Minibinder substitutions against a DUF4265 domain-containing protein

The surface covered by this 83-residue minibinder was a largely nonpolar strand edge and its neighboring loops, bordered by charged side chains. It belonged to a DUF4265 domain-containing protein from Thalassovita, and the sequence used may be one domain of that protein. All structures, and every gain, loss or tie in binding, came from computation rather than measurement.

Target: MANIGKLTIDLPDDAEHGRASENIFVEGLGHDRYRLQSTPFFATGLSYRDIVIARKRGSQLVFEKLLFIGGHSSYRIRPSDHAGQRAFRTYWTPLRDLGCTYDEGNFGYLLYAVDIPPDTDIATARALLEAGTAAGVWEVEEGAVGHLVVKS

Starting binder: MVEVEFASGRLRLVELDGRRIVEVRLPGWRRPMLIELEPIEDFFAEDDPDYRNIMPGGFDRPPTAEERRQLRAAARRLRAALR

Modelled complex:
């Protein structure tokens, strides 16, 4: 039976969002190993399906280190207050068609945690994310890259 | 670039997102396994019966016993090359 838990990730104190930590769902794999079951909104260096080592600190399960890279990449997009829902859909639809998904979070503002699965061409996904930024539809931040990028 | 080839595949040290990561390739795998450098020898030293649960999406099948032996030897060679 899968062991579903909540992982606490301590965040850098110099981060612009001002949060001290982030909680995400994980699946316990035994031997202090956990697989991420969601895409982080704030933590960097971690993506959906990565496997990490975590330890108990009091009642909290706390991230210690990355163990295996699951091949997904994570980005965040913050929709512009001025662009509207139709513009968002116009720029998001091509990303969805590539296989990308997002989770919506509300932190006083909307933030979308974007997952780029391993089979998606990350160069194309990056270009589409940048197109939305260039059009003023959203701001984008790279969270983690789990795709191998081939240099030409 | 540091790379170790063996009979069934290869290990390659790559930089990914500012981290030194080991890319592991074996025959029949659609994508490489990507593992942090530190745990690599210990991972292949263990006979973990449930590789599919641990490394989904990295490969279509677990390494064979012979492949694990080759990987352990290759991991030692990779570490030695970094000293």
């Amino acid at each position: 039976m899968a062991n579903i838990g909540k992982l606490t990730i301590d965040l850098p104190d110099d981060a612009e969002h001002g949060r001290a930590s982030e909680n995400i769902f994980v699946e316990g794999l035994g031997h202090d190993r956990y697989r991420l079951q969601s895409t982080p909104f704030f933590a960097t260096g971690l993506s959906y399906r990565d496997i990490v080592i975590a330890r108990k600190r009091g009642s909290q399960l706390v991230f210690e280190k990355l163990l295996f890279i699951g091949g997904h990449s994570s980005y965040r997009i913050r929709p512009s207050d001025h662009a509207g829902q139709r513009a968002f859909r116009t720029y998001w639809t091509p990303l969805r068609d590539l296989g990308c998904t997002y989770d919506e979070g509300n932190f006083g503002y909307l933030l979308y945690a974007v997952d780029i699965p391993p089979d998606t061409d990350i160069a194309t996904a990056r270009a589409l994310l940048e197109a939305g930024t260039a059009a003023g539809v959203w701001e984008v931040e790279e969270g983690a890259v789990g795709h191998l990028v081939v240099k030409s | 670039m540091v790379e170790v080839e063996f009979a069934s595949g290869r290990l390659r040290l790559v930089e990914l997102d500012g981290r030194r990561i080991v890319e592991v390739r074996l025959p029949g795998w659609r994508r490489p396994m990507l593992i942090e450098l530190e745990p690599i020898e210990d991972f292949f030293a263990e006979d973990d019966p449930d590789y599919r649960n641990i490394m989904p999406g990295g490969f279509d099948r677990p390494p064979t016993a012979e492949e694990r032996r080759q990987l352990r030897a290759a991991a030692r060679r990779l570490r030695a090359a970094l000293r």

In the starting model, the binder's fourth strand ran alongside target residues L66 to I69, joined to them by backbone hydrogen bonds. Binder R30 and R31 formed salt bridges with target D119, and binder N53 hydrogen-bonded through its backbone to target R35. Each step changed only the binder and was compared with the current lead, the best design up to that point.

Step 1. R19L+E36N replaced two binder residues that lay against target L66; E36 also touched L67 and paired with its backbone. The modelled interface deteriorated, and no reliable binding arrangement emerged. Asparagine is a poor strand former and leucine lacks arginine's reach, but either substitution could have been responsible.

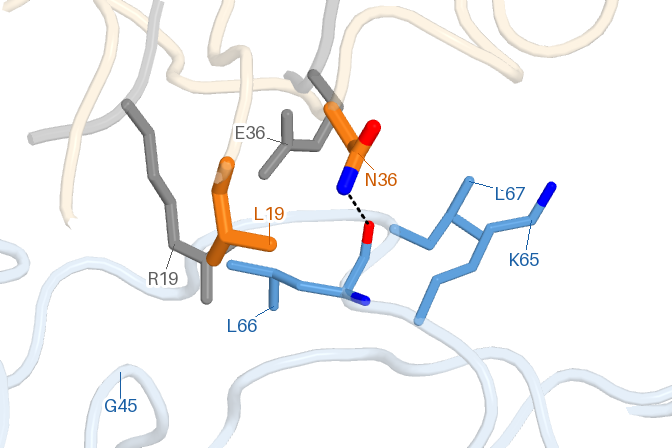
E36N and R19L near target G45, K65, L66 and L67, with old side chains in gray, new ones in orange and target residues in blue. Each close-up shows one of several predicted models, with close polar atoms joined by dashes; a bond that most other predictions lack is treated as absent in the text.

Step 2. P32L changed a binder loop proline that only grazed target L148. The calculation disfavored it and could not place the binder with confidence. So faint a contact explained little, though proline may have shaped the loop leading into the pairing strand.

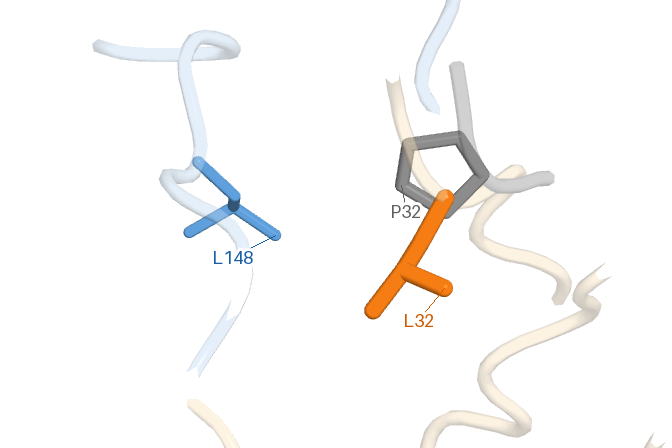
P32L beside target L148.

Step 3. L34P altered a fourth-strand residue that rested on target I69 and L148 and hydrogen-bonded to the I69 backbone. The variant was a poorer predicted binder, with no dependable docking. Proline has no amide hydrogen to donate and fits strands badly, so it probably disrupted the pairing.

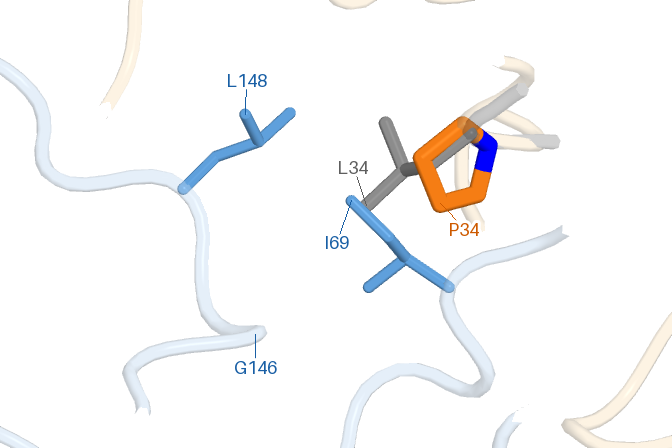
L34P laid onto the earlier design's pose, with target I69, G146 and L148.

Step 4. L16F+I54A enlarged a binder leucine touching target I69, G146 and L148, and shortened a loop isoleucine touching target I51 and F68. The pair was expected to hurt, and the binder's position became uncertain. Crowding at the first site or lost nonpolar contact at the second were both plausible causes.

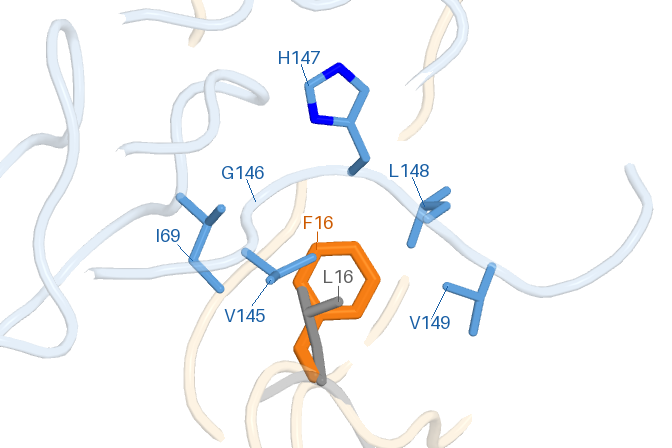
L16F with target I69 and V145 through V149.

Step 5. R25W+E36Y put aromatic rings in place of binder R25, at the fringe of target L148, and E36, on target L66 and L67. This was predicted to be harmful and gave no trustworthy complex. The rings may have been too bulky, although neither was tested alone.

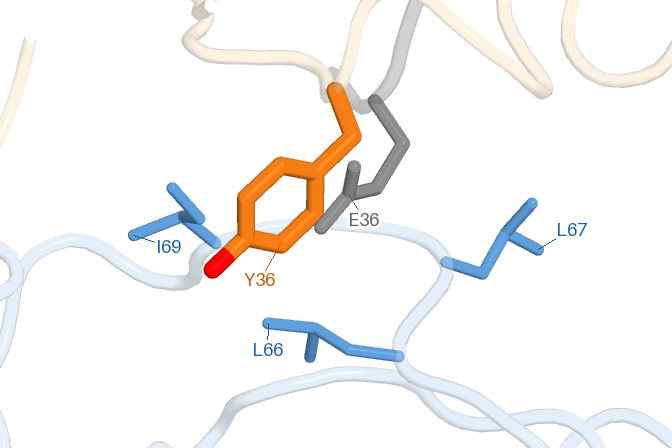
E36Y beside target L66, L67 and I69.

Step 6. E38K reversed the charge of a first-helix residue that formed a salt bridge with target K65. Predicted binding weakened, with no settled placement. An attraction had probably turned into repulsion between two lysines.

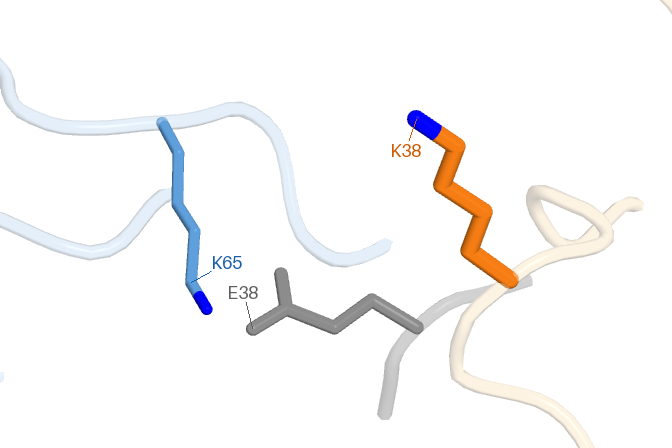
E38K facing target K65.

Step 7. V14F+I54H changed binder V14, which skimmed target L148, and I54, which sat on target I51 and F68. The calculation disfavored the pair and left the docking unresolved. As in step 4, losing I54 may have weakened a nonpolar contact, but a second substitution again clouded the cause.

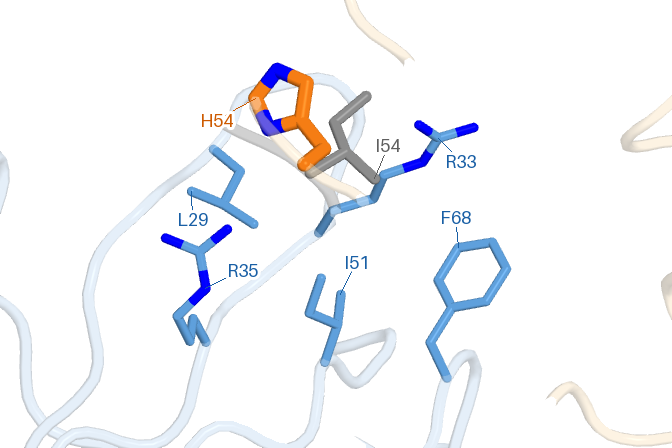
I54H among target L29, R33, R35, I51 and F68.

Step 8. R19V+D48W replaced binder R19, on target L66, and D48, a loop residue just within reach of target R33. Predicted binding was about the same, and the current lead was kept. The binder, however, took a different pose, with V19 brushing target I4 and K6 and W48 lying against target E104. The tie therefore said little about either substitution at the original site.

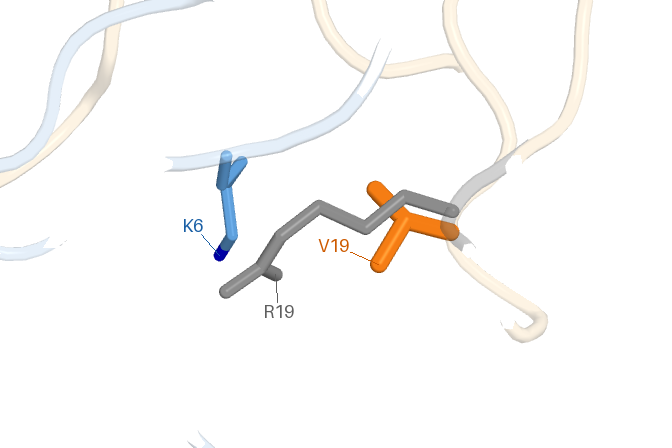
R19V near target K6, with the old binder laid onto the new pose.

Step 9. P56S changed a binder loop proline with no lasting target contact. The modelled interface deteriorated and could no longer be located reliably. The contacts offered no explanation; a more flexible loop was one possibility.

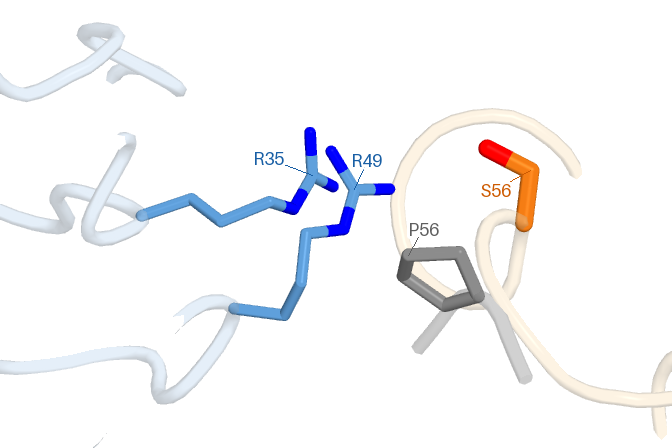
P56S laid onto the earlier design's pose, with target R35 and R49.

Step 10. D47E added one methylene to a binder loop residue that made no persistent contact with the target. The modelled interface improved greatly, and the variant became the current lead. E47 made no stable contact either, but binder E46 gained a salt bridge with target R33, and binder R19 a hydrogen bond to the target G45 backbone. The effect was presumably indirect, perhaps through a change in the loop's preferred shape.

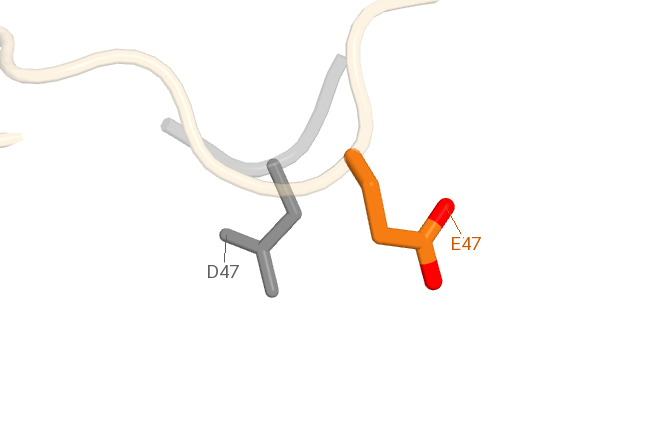
D47E, with no target residue close enough to be drawn.

Step 11. L34P was applied to the current lead, where the leucine still touched target I69 and L148 and paired with the I69 backbone. The result was a far poorer predicted binder with no credible placement. Carrying E47 evidently did not compensate for the likely break in strand pairing.

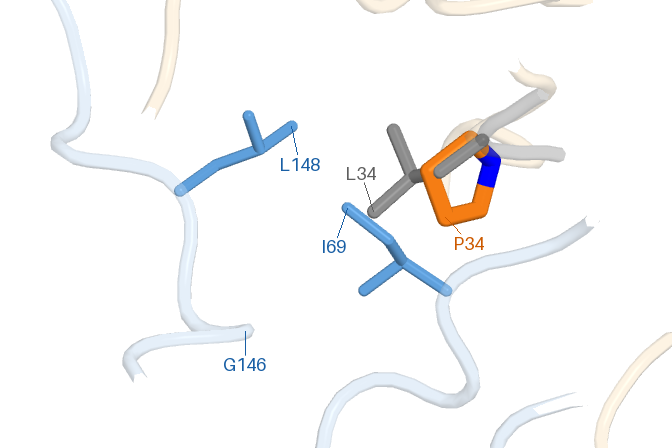
L34P laid onto the earlier design's pose, near target I69, G146 and L148.

Step 12. E36M replaced a binder glutamate that, in the current lead, touched target L67 and paired with its backbone. The calculation favored it, and it was carried forward with E47. M36 preserved the pairing and lay against both L66 and L67. A flexible, uncharged side chain probably suited these two leucines better than a carboxylate did.

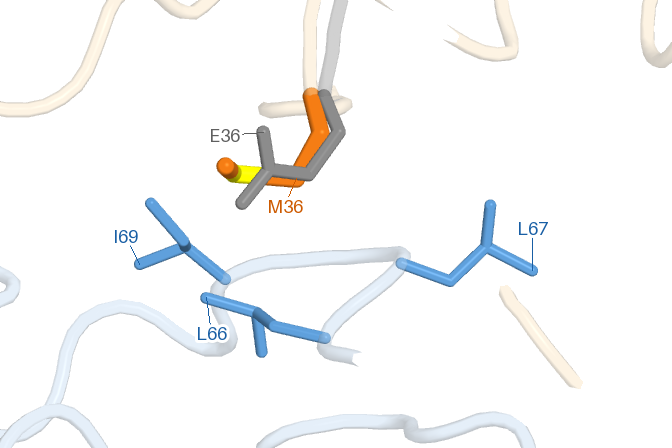
E36M beside target L66, L67 and I69.

Step 13. R12A+R19A truncated two binder arginines: R12 had marginal contact with target V150, while R19 lay on target L66 and hydrogen-bonded to the G45 backbone. The pair was expected to hurt severely, and no convincing complex formed. R19 had more contact to lose and was the likelier cause, though this step did not isolate it.

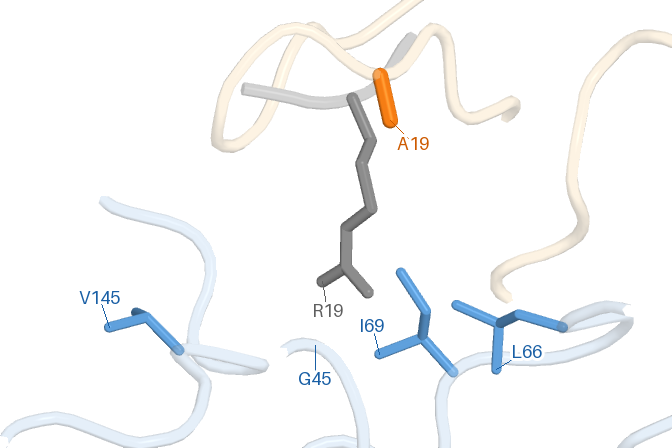
R19A with target G45, L66, I69 and V145.

Step 14. D48E lengthened a binder loop residue that now had no regular target contact. It was predicted to be harmless but no improvement, and was not adopted. E48 also stayed clear of the target. The salt bridge from binder E38 to target K65 disappeared, suggesting that this particular pair was dispensable in the current lead.

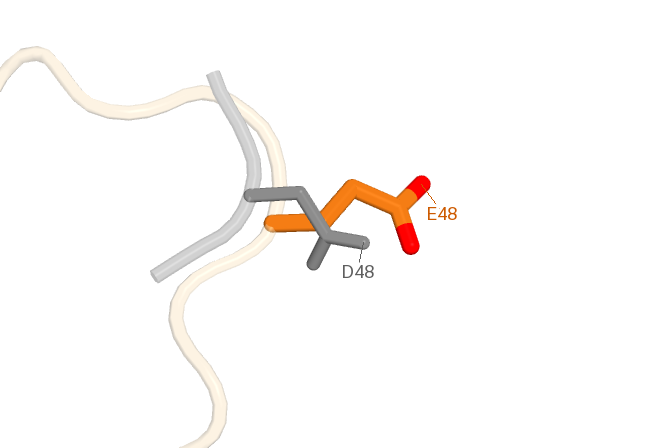
D48E, with no target residue near enough to be shown.

Step 15. D17F+F43L changed a binder loop aspartate and a first-helix phenylalanine. D17 touched target A144 and V145 and hydrogen-bonded to the V145 backbone, but sat near the like charge of target E142; F43 rested on target R33 and F68. The modelled interface deteriorated sharply. F17 spread over target G45 and E142 through V145, L43 kept only the F68 contact, and the E38 salt bridge was lost. The cost could have come from giving up either the aspartate's hydrogen bond or the ring's contact with R33.

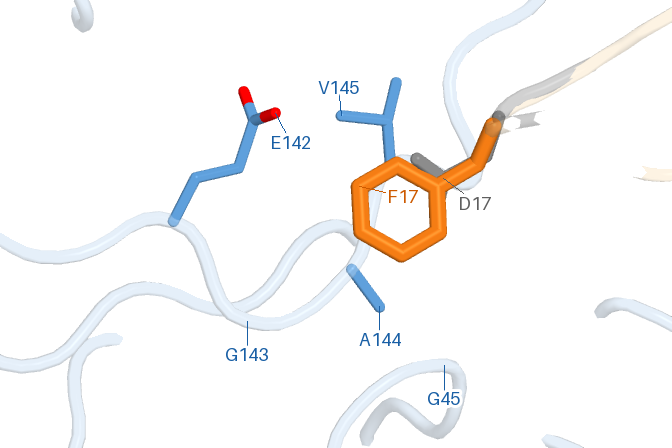
D17F against target G45 and E142 through V145.

Step 16. I21L+M36D changed binder I21, on target I69, and M36, on target L66 and L67. The calculation strongly disfavored the pair and found no dependable arrangement. Aspartate, short, charged and poor in strands, seemed ill suited to the leucines, but I21L may also have contributed.

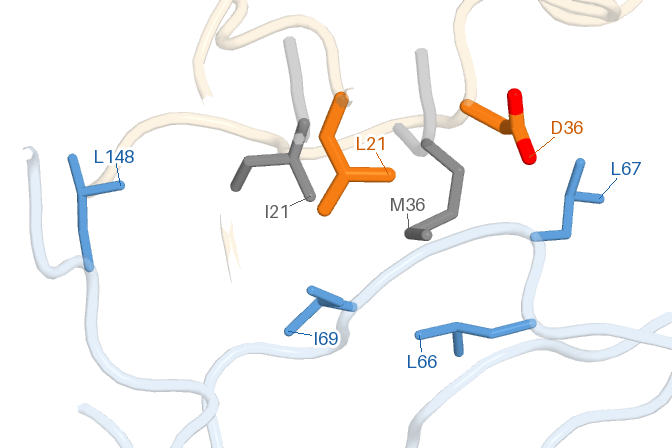
M36D and I21L with target L66, L67, I69 and L148.

Step 17. R19V, this time alone, removed the binder arginine that reached target L66 and the G45 backbone. It was predicted to be very harmful. V19 held no consistent target contact; binder L16 lost target G146, and D17 lost its contact and hydrogen bond with V145, while binder V14 gained target L148. Arginine's length and hydrogen bonding probably anchored this whole corner in the original pose.

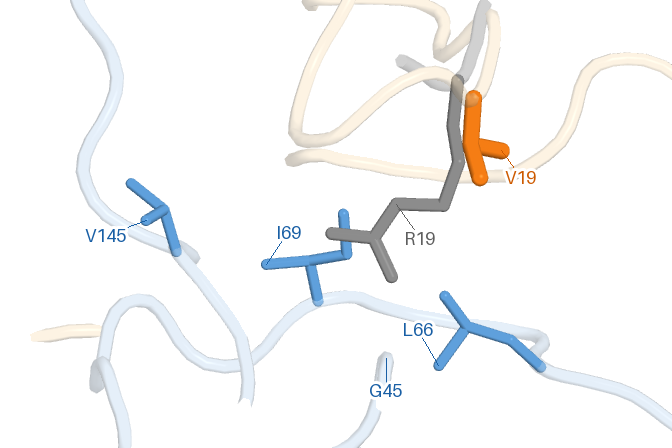
R19V with target G45, L66, I69 and V145.

Step 18. D17F+P39E replaced binder D17, still on target A144 and V145 and near E142, and P39, a first-helix residue on target L67. The variant was a better predicted binder and became the current lead. F17 again covered target G45 and E142 through V145, without the charge repulsion. E39 lay against target K65 and L67 and formed a salt bridge with K65, while E38 lost its own. Neither substitution could be credited alone, but F17 made the same contacts here as in step 15, which pointed to F43L as the likelier liability there.

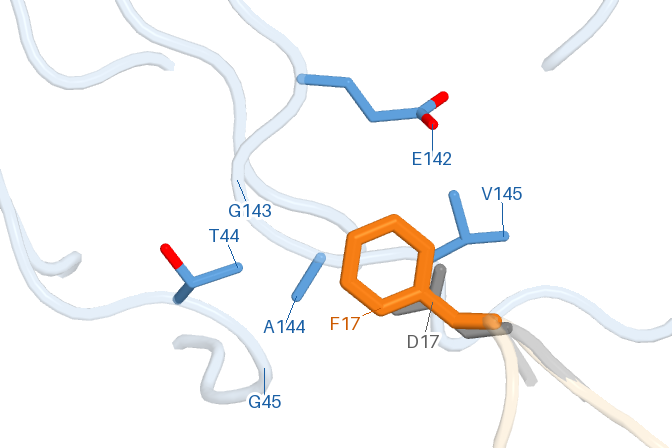
D17F with target T44, G45 and E142 through V145.

The best design overall carried D17F+E36M+P39E+D47E. It was a far better predicted binder than the start, and its interface was modelled with confidence.

Final binder: MVEVEFASGRLRLVELFGRRIVEVRLPGWRRPMLIMLEEIEDFFAEEDPDYRNIMPGGFDRPPTAEERRQLRAAARRLRAALR

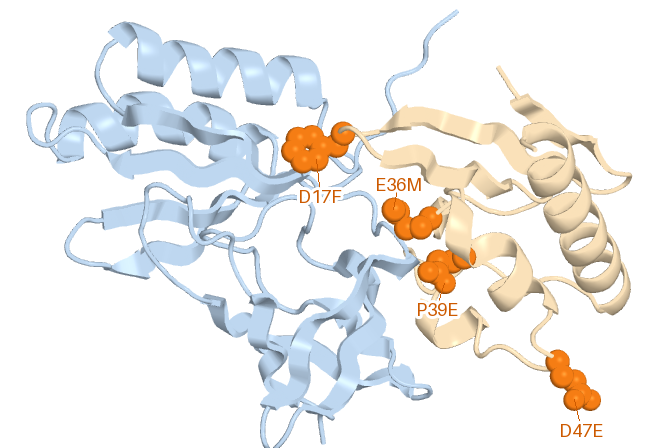
The whole final complex, with the target in pale blue, the binder in pale orange and the side chains that differ from the start as orange spheres.

For this target, the predictions favored an intact binder strand paired with target L67 and I69, with leucine at binder position 34 and flexible, nonpolar methionine at 36. They favored a long arginine at 19 to reach target L66 and the G45 backbone, and an acidic side chain at 38 or 39 facing target K65. Glutamate at 47 was strongly favored, apparently indirectly, and came with a salt bridge from binder E46 to target R33.

With less certainty, since these positions changed only in pairs, the calculations supported phenylalanine at binder position 17 over target G45 and E142 through V145, and keeping nonpolar L16, I21, F43 and I54 around target I51, F68, I69 and G146. The salt bridges from binder R30 and R31 to target D119 appeared in both the first and final models but were never tested. The predictions argued against proline at 34, a short side chain at 19 and lysine at 38, and against replacing the loop prolines at 32 and 56, little as those touched the target.